# Tuning an antibody Fv against a DUF493 protein

The target was a DUF493 domain-containing protein from Anaerobiospirillum.

Target sequence: MPLQYKFNEVLDFPCDQHLRIIVLTEDSQPQRLIDNINELMPESTDVDSIIDSKLSANGKYTSYNLRVRFQSAEQMEMLYRELPKQDFVKHLL

Starting Fv, numbered sequentially along each chain: VH: EVQLVESGGGLIQPGGSLRLSCSASEFTVSSYEMTWVRQAPGKGLEWVSIIYTGGLTYYADSVKGRFSISRDDSRNTLYLQMNSLRAEDTAVYYCARAEAFEENDVLQMYLDIWGQGTMVTVSS VL: QSALTQPPSASGSPGQSVTISCTGTRSDLDDKTYVSWYQQHPGKAPKLIISEVSKRASGVPARFSGSKSGNRASLTVSGLQTEDEADYYCSSYNDSLKRQVFGTGTKVTVL

Predicted structure:
């Protein structure tokens, strides 16, 4: 039996997680990513919560390691479902 | 120095359980994808499991439902809980840190830091 | 369980070159997929020697080189030395299946 999206079985909420998020490189980054996350989960992250960023060799993608505060497992599941629907978001790991 | 050290291996009977630990030095486990890879005596490397930075987990088919990967951020330690052990689980178990990145429009990954391994023997 | 295909062995005399091939199914290793290479001496843990097809890891001698054409990757060890006697594994990441895939391994013998 694979383990998927059962965050409440492994995490205590509220909590912070260090997400790896890979996006298309755009002039509006990282603020566009931050705004999209906060629209789904108000006040969950900010630009100062970026732990690391790295540009791909050809510059097409940017990888962020971003600290995000989750209030519940349902919030986490919703972010993993909804954020990848944005066309600039390539991966949410 | 960046380092991984596994522990918790040993001799166990079929059907038993073990928990392996992997302690990290000089980097934060929760900021990286972390993996378990095993190697049966005289055999090649076999990927076992991964935990992504956000906490999603995936497993090799041979261990799904029996093994569980987890981490404890306060101890900076990765774990592998192994239940319902079988003779074919006998192997050296390595933890490894992954580098994940996007190139050529696909997600790429390689394992840049490896521990020394811990031996698990499941007697038949 | 799928694996990338490597020859089981390769050998050469000191100073010669050996080349190890690595191929796989299209889903495990296509023209867009990067390959990494790992060296394992007897009784030791694997060590990354090549990432991103051809990028040497820190401290790895220049006699190790990697290349890839289409779905076939290669590791070449030139100027073979006795310490190069080891097992070598290629690896790729299959994002469709969310797993790392290893090659079958090649034992390099220095004659």
């Amino acid at each position: 039996m694979p383990l998927q999206y059962k965050f409440n079985e492994v995490l205590d909420f509220p909590c912070d997680q260090h997400l790896r998020i890979i996006v298309l490189t755009e002039d509006s980054q990282p603020q566009r990513l931050i705004d999209n996350i906060n629209e789904l989960m108000p006040e969950s992250t900010d630009v100062d919560s970026i732990i690391d960023s790295k540009l791909s060799a050809n510059g097409k993608y940017t990888s962020y390691n971003l600290r995000v505060r989750f209030q519940s497992a349902e919030q986490m599941e919703m972010l993993y479902r909804e954020l990848p629907k944005q066309d600039f978001v390539k991966h949410l790991l | 120095e960046v380092q991984l050290v596994e522990s918790g291996g040993g001799l166990i009977q079929p059907g038993g359980s073990l928990r392996l630990s992997c302690s990290a030095s000089e980097f934060t486990v929760s900021s990286y994808e972390m993996t378990w890879v095993r190697q049966a005596p005289g055999k090649g490397l076999e990927w076992v499991s991964i935990i992504y930075t956000g906490g999603l987990t995936y497993y090799a088919d041979s261990v799904k439902g029996r093994f569980s990967i987890s981490r404890d951020d306060s101890r900076n330690t990765l774990y592998l809980q192994m239940n319902s052990l079988r003779a074919e689980d006998t192997a050296v178990y390595y933890c490894a840190r992954a580098e994940a990145f996007e190139e050529n429009d696909v997600l790429q990954m390689y394992l840049d830091i490896w521990g020394q391994g811990t031996m698990v023997t499941v007697s038949s | 369980q799928s694996a990338l295909t490597q020859p089981p062995s390769a050998s050469g005399s000191p100073g010669q070159s050996v080349t190890i091939s690595c191929t796989g199914t299209r889903s495990d290793l296509d023209d867009k997929t990067y390959v990494s290479w790992y060296q394992q001496h007897p009784g030791k843990a694997p060590k990354l020697i090549i990432s991103e097809v051809s990028k040497r890891a820190s401290g790895v001698p220049a006699r190790f080189s990697g290349s890839k054409s289409g779905n076939r990757a290669s590791l070449t060890v030139s100027g073979l030395q006795t310490e190069d006697e080891a097992d070598y594994y290629c690896s790729s990441y299959n994002d469709s299946l969310k797993r790392q895939v290893f090659g079958t391994g090649t034992k390099v013998t220095v004659l």

All structures and binding effects here are model predictions, not experimental findings.

Step 1. VH D105Y, in CDR-H3, was predicted to be deleterious. The aspartate had formed a salt bridge with target K60 and hydrogen bonds with Y61 and K90. Tyrosine still touched K60 and Y61, but the salt bridge vanished, as did another between VH E102 and target K90. This lysine-rich patch probably suited an acid better.

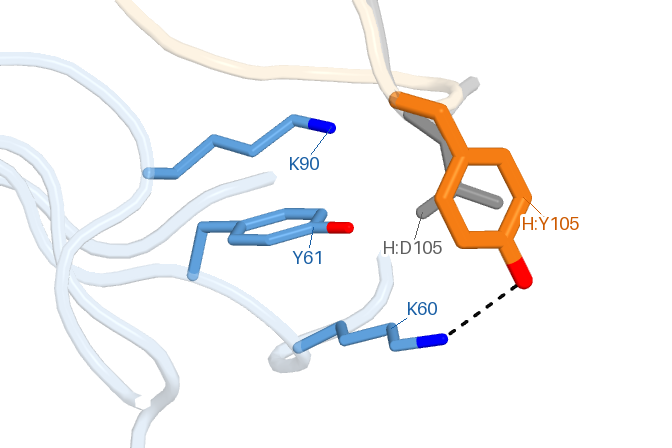
VH D105Y beside target K60, Y61 and K90, with the old side chain gray, the new one orange and target residues blue. Here and below, any dashes link polar atoms that lie close in one sampled model; only those that persist from model to model count as bonds in the text.

Step 2. With VH L107Y in CDR-H3, the Fv was expected to be a much weaker binder than the starting design. Leucine had rested against target H91 and L93, while the mutant could not be placed reliably. A rigid aromatic ring may have been too bulky there.

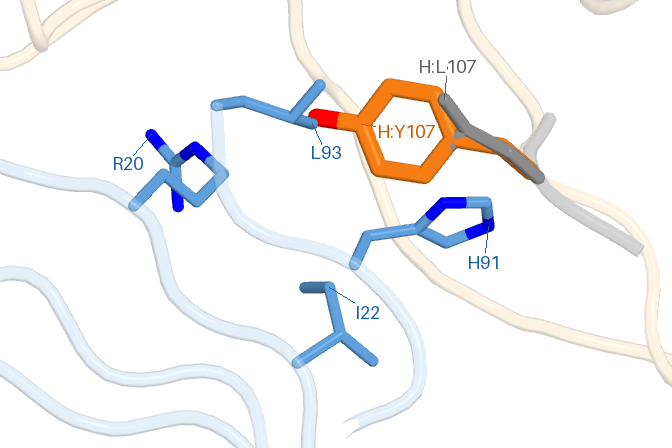
VH L107Y with target R20, I22, H91 and L93.

Step 3. VH Y52R+T53D+L56I was expected to reduce affinity sharply. These CDR-H2 residues had done distinct jobs: Y52 lay against target L93, T53 hydrogen-bonded to the backbone of H18 and R20, and L56 met Y5, F7 and Y80. No trustworthy complex emerged. Adding two charges to a largely nonpolar contact could have been costly, though no mutation was tested alone.

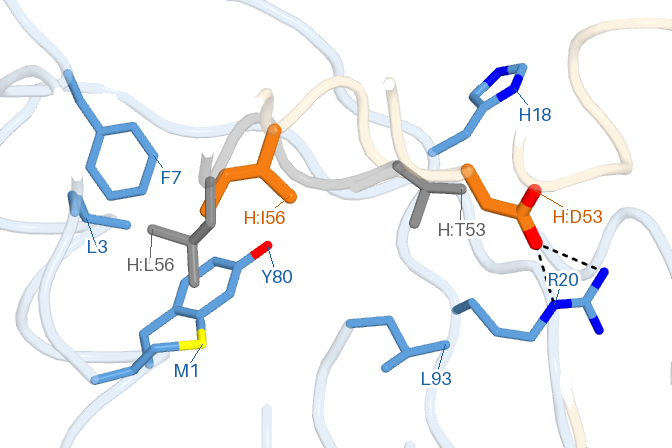
VH T53D and L56I near target F7, H18, R20, Y80 and L93.

Step 4. VH E103M+D105L was predicted to be strongly deleterious. E103 had hydrogen-bonded to the backbone of target A57, and D105 had paired with K60. The mutant's binding mode was uncertain, but neither hydrophobic side chain could have reproduced those polar interactions.

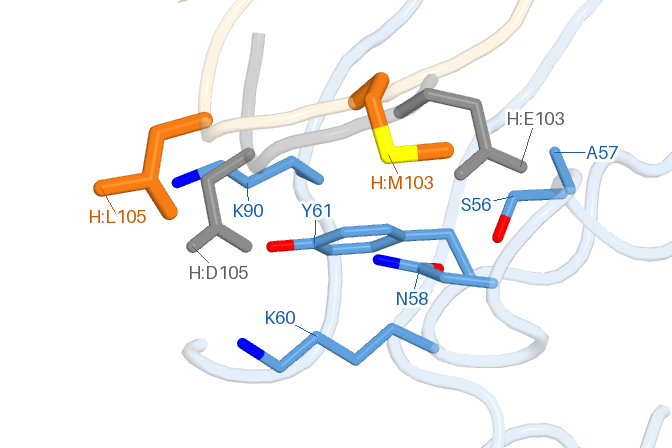
VH E103M and D105L near target A57, K60, Y61 and K90.

Step 5. VL D95N, in CDR-L3, was expected to reduce affinity. Both side chains only grazed target H91. Elsewhere, VH G54 lost its backbone hydrogen bond to target L93, and VH D105 stopped packing against Y61. The local contacts did not explain those changes.

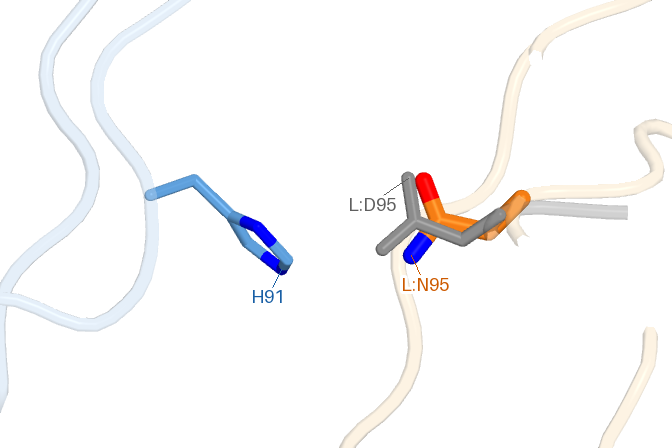
VL D95N beside target H91.

Step 6. VH S31F, in CDR-H1, was predicted to be beneficial and became the running best. Serine had hydrogen-bonded to target H18, whereas phenylalanine packed against both H18 and I51. Its backbone kept a hydrogen bond to R20 and added one to N65. Covering more surface apparently outweighed both the lost serine bond and the lost contact between VH L56 and target Y5.

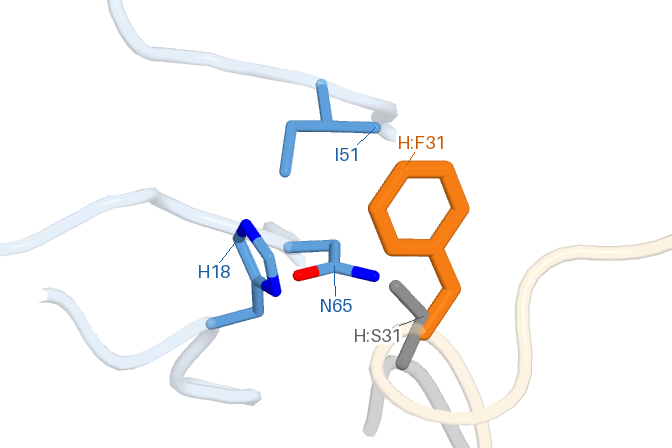
VH S31F with target H18, I51 and N65.

Step 7. VH G54Y+Y58F was expected to give a far weaker binder than the running best. G54 had sat in light contact with target Q17, H18, L19, M76, Y80 and L93, while Y58 lay against Q4. The pair yielded no dependable pose. Crowding a tyrosine into the glycine's space seemed the likelier problem, although the lost hydroxyl at 58 could have contributed.

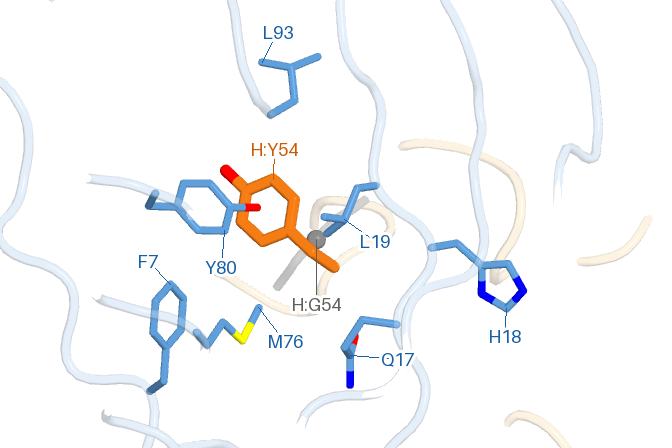
VH G54Y among target Q17, H18, L19, M76, Y80 and L93.

Step 8. VH S30A+G54P was predicted to be neutral and was not kept. Proline gained packing against target L11 and Q17, while alanine gave up the serine's hydrogen bond to H18. VH F31 also lost its backbone bonds, and VH E33 its salt bridge to target R20. New packing may have offset the polar losses.

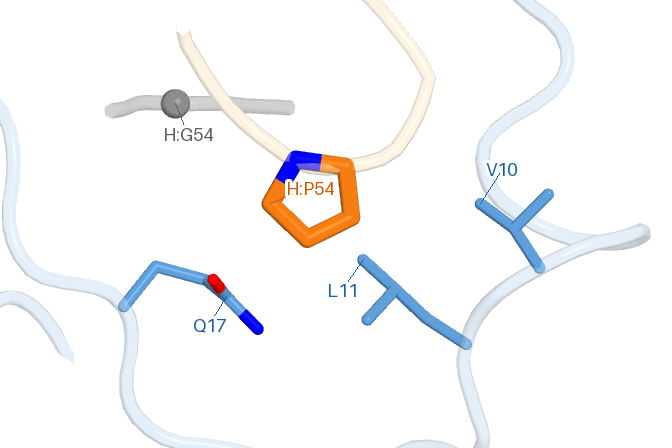
VH G54P near target V10, L11 and Q17, with the old binder laid onto the new pose.

Step 9. VL S96K was expected to leave affinity about the same, so the running best stood. Neither residue made lasting contact with the target, which probably left the added charge with little to do.

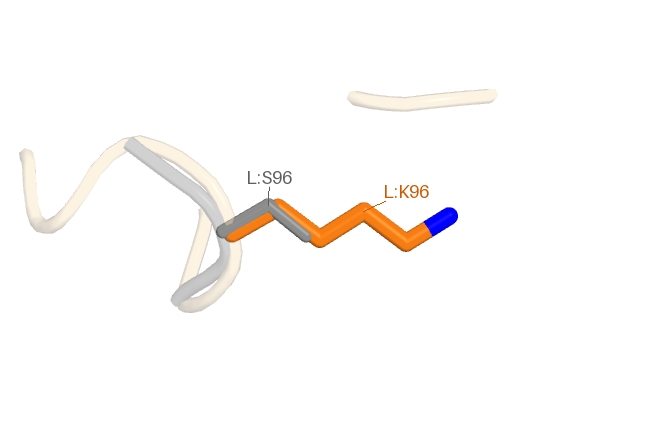
VL S96K, with no target residue close enough to draw.

Step 10. VH T53I+VL D95R was predicted to be highly deleterious. Isoleucine packed against target H18, L19, R20 and L93 but lacked the hydroxyl that had bonded to the target backbone. Hydrogen bonds from VH S30 and F31 to target H18 and N65 also disappeared. Packing seemed a poor substitute, though the VL arginine, which made no stable contact, may have shared the blame.

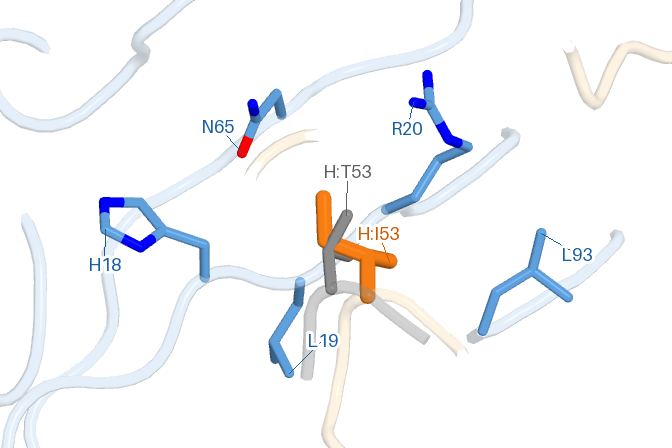
VH T53I with target H18, L19, R20, N65 and L93.

Step 11. VH Y58Q+E103I was expected to reduce affinity greatly. It replaced the ring that had met target Q4 and the acid that had bonded to the A57 backbone. Without a credible pose, the cause remained unclear.

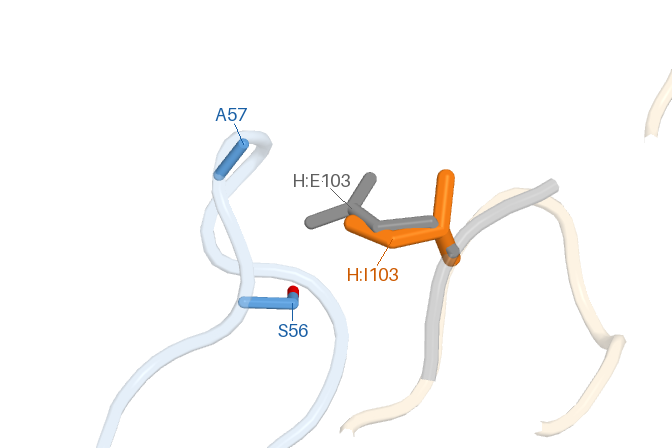
VH E103I near target S56 and A57.

Step 12. An Fv carrying VH L56F+T57V+D105G was expected to be a much weaker binder. F56 kept the leucine's contacts with target F7 and Y80, and both F56 and V57 packed against Y5. Glycine, however, surrendered the aspartate's bonds to K60, Y61 and K90. That loss, perhaps with a floppier CDR-H3, plausibly outweighed the added packing.

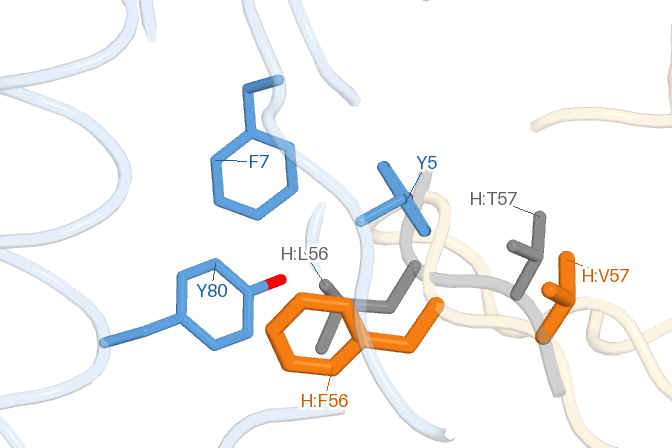
VH L56F and T57V with target Y5, F7 and Y80.

Step 13. VH F31R+G54A+E102A was predicted to be neutral and was not carried forward. Arginine preserved the packing against target H18 and I51, suggesting that a long side chain could stand in for a ring. A54 made a backbone hydrogen bond with H18. A102 still packed against I22 and Y61 but lost the glutamate's bonds to K90 and H91.

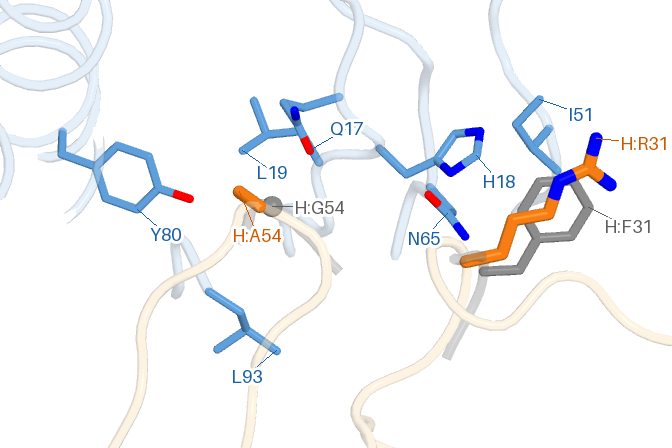
VH F31R and G54A near target Q17, H18, L19, I51 and N65.

Step 14. For VH A100P, the prediction was again neutral, and alanine stayed. Proline turned glancing contacts with target R20 and L93 into packing, and VH G54 gained a backbone bond to H18. VH E103 stopped packing against target A57, possibly cancelling the gains.

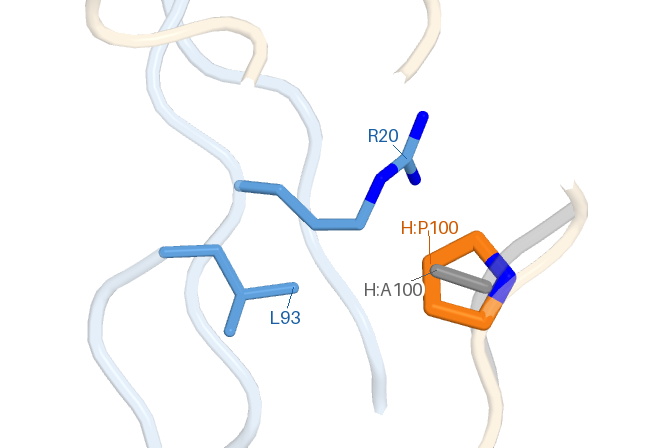
VH A100P with target R20 and L93.

Step 15. VH G55D+V106S+L107M was expected to reduce affinity. Methionine kept the contacts with target H91 and L93 and also reached I22, but D55 only brushed L11 and Q17, and S106 lost its light contact with H91. Hydrogen bonds from VH R71 to target Q17 and from VH D105 to K90 disappeared, which may have cost more than methionine added.

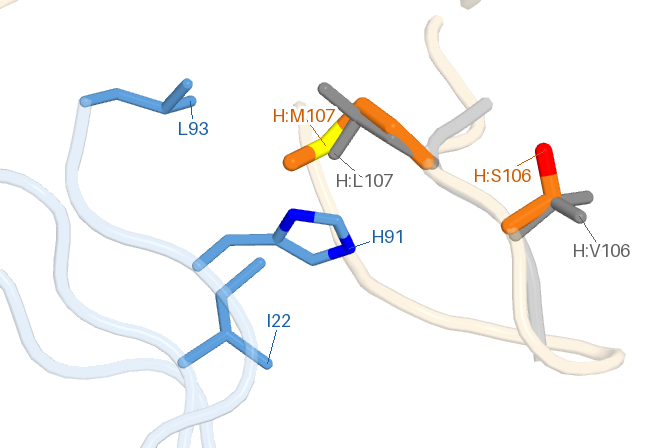
VH L107M and V106S near target I22, H91 and L93.

Step 16. VH E102A+VH L111F+VL V53N was expected to enhance affinity and became the running best. As in step 13, A102 packed against target I22 and Y61 without bonding to K90 or H91. VH E33 and T53 gained packing against target L93 and L19, and the VH D105 backbone bond switched from K90 to Y61. VH 111 and VL 53 had no persistent target contact before or after, so any effect of theirs was presumably indirect. No single mutation could be credited.

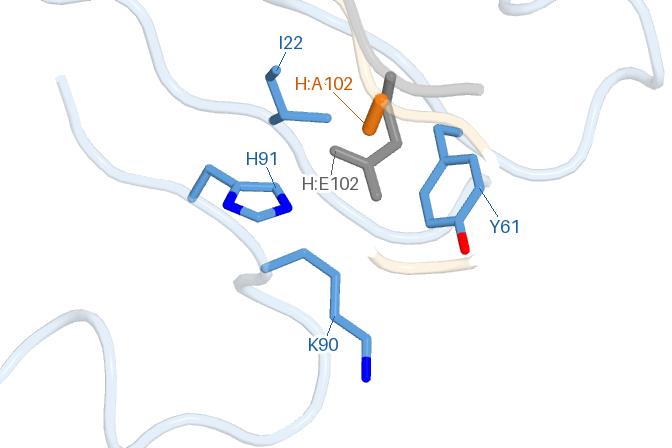
VH E102A with target I22, Y61, K90 and H91.

Step 17. VH G55Q+E103A was predicted to be beneficial, and both mutations were carried forward. Glycine had only skimmed target F7, whereas glutamine packed against L11. Alanine gave up the hydrogen bond to A57 and lightly touched Y61. That bond was apparently dispensable here, so the outcomes of steps 4 and 11 may have reflected bulky hydrophobic replacements or the accompanying mutations.

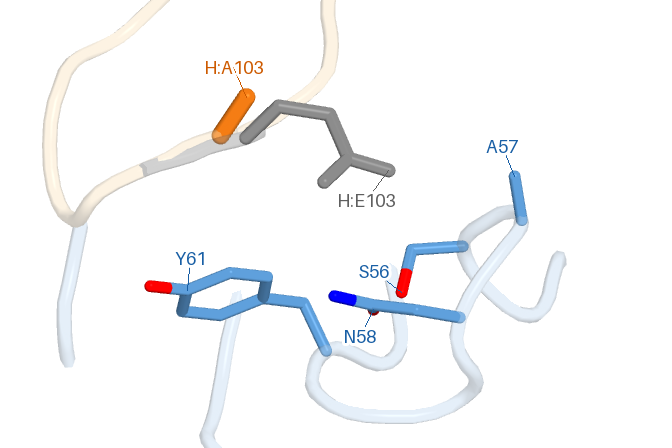
VH E103A near target S56, A57, N58 and Y61.

Step 18. VH L56D+Y58S was expected to reduce affinity severely. Leucine had packed against target Q4, F7 and Y80, and aspartate retained none of these contacts. Position 58 had no sustained contact before or after, pointing to a poor match between the acid and this aromatic patch as the likelier cause.

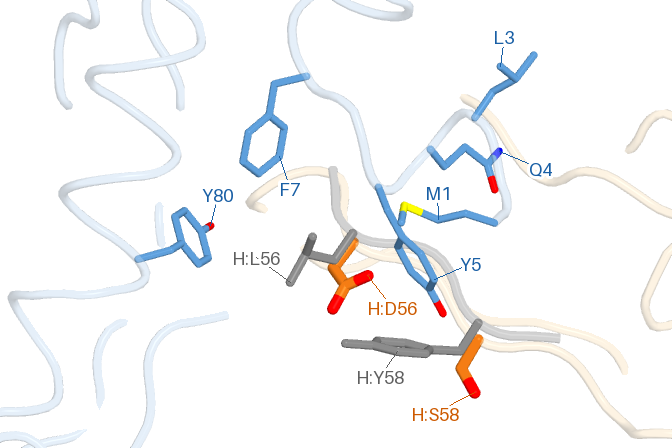
VH L56D and Y58S near target Q4, Y5, F7 and Y80.

The best design overall came from step 17 and carried VH S31F+G55Q+E102A+E103A+L111F with VL V53N. It was expected to be a much stronger binder than the starting Fv, and its interface was modelled with confidence.

Final sequence: VH: EVQLVESGGGLIQPGGSLRLSCSASEFTVSFYEMTWVRQAPGKGLEWVSIIYTGQLTYYADSVKGRFSISRDDSRNTLYLQMNSLRAEDTAVYYCARAEAFAANDVLQMYFDIWGQGTMVTVSS VL: QSALTQPPSASGSPGQSVTISCTGTRSDLDDKTYVSWYQQHPGKAPKLIISENSKRASGVPARFSGSKSGNRASLTVSGLQTEDEADYYCSSYNDSLKRQVFGTGTKVTVL

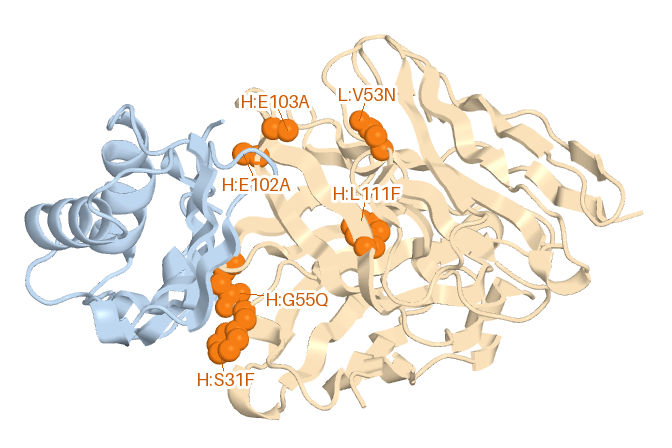
The final complex, with the target pale blue, the binder pale orange and side chains that differ from the start as orange spheres.

For this target, the predictions favored an interface carried by VH. In CDR-H1, they preferred a large side chain at 31 covering target H18 and I51. In CDR-H2, they favored Y52 against target L93, a hydroxyl at 53 for the target backbone at H18 and R20, a compact residue at 54, and leucine at 56 against F7 and Y80. Glutamine at 55 added contact with target L11.

In CDR-H3, the favored arrangement was aspartate at 105 bonding to target Y61 and leucine at 107 against H91 and L93, with VH E99 forming a salt bridge to target K54. Alanines sufficed at VH 102 and 103, so not every acid needed preserving.

The predictions argued most directly against tyrosine at VH 105 or 107 and asparagine at VL 95. From combined mutations, they also cautioned against losing the hydroxyl at VH 53, a bulky ring at 54, an acid at 56 and large hydrophobic residues at 103. Extra packing was not reliably favored when it came at the expense of the polar contacts at VH 53 and 105.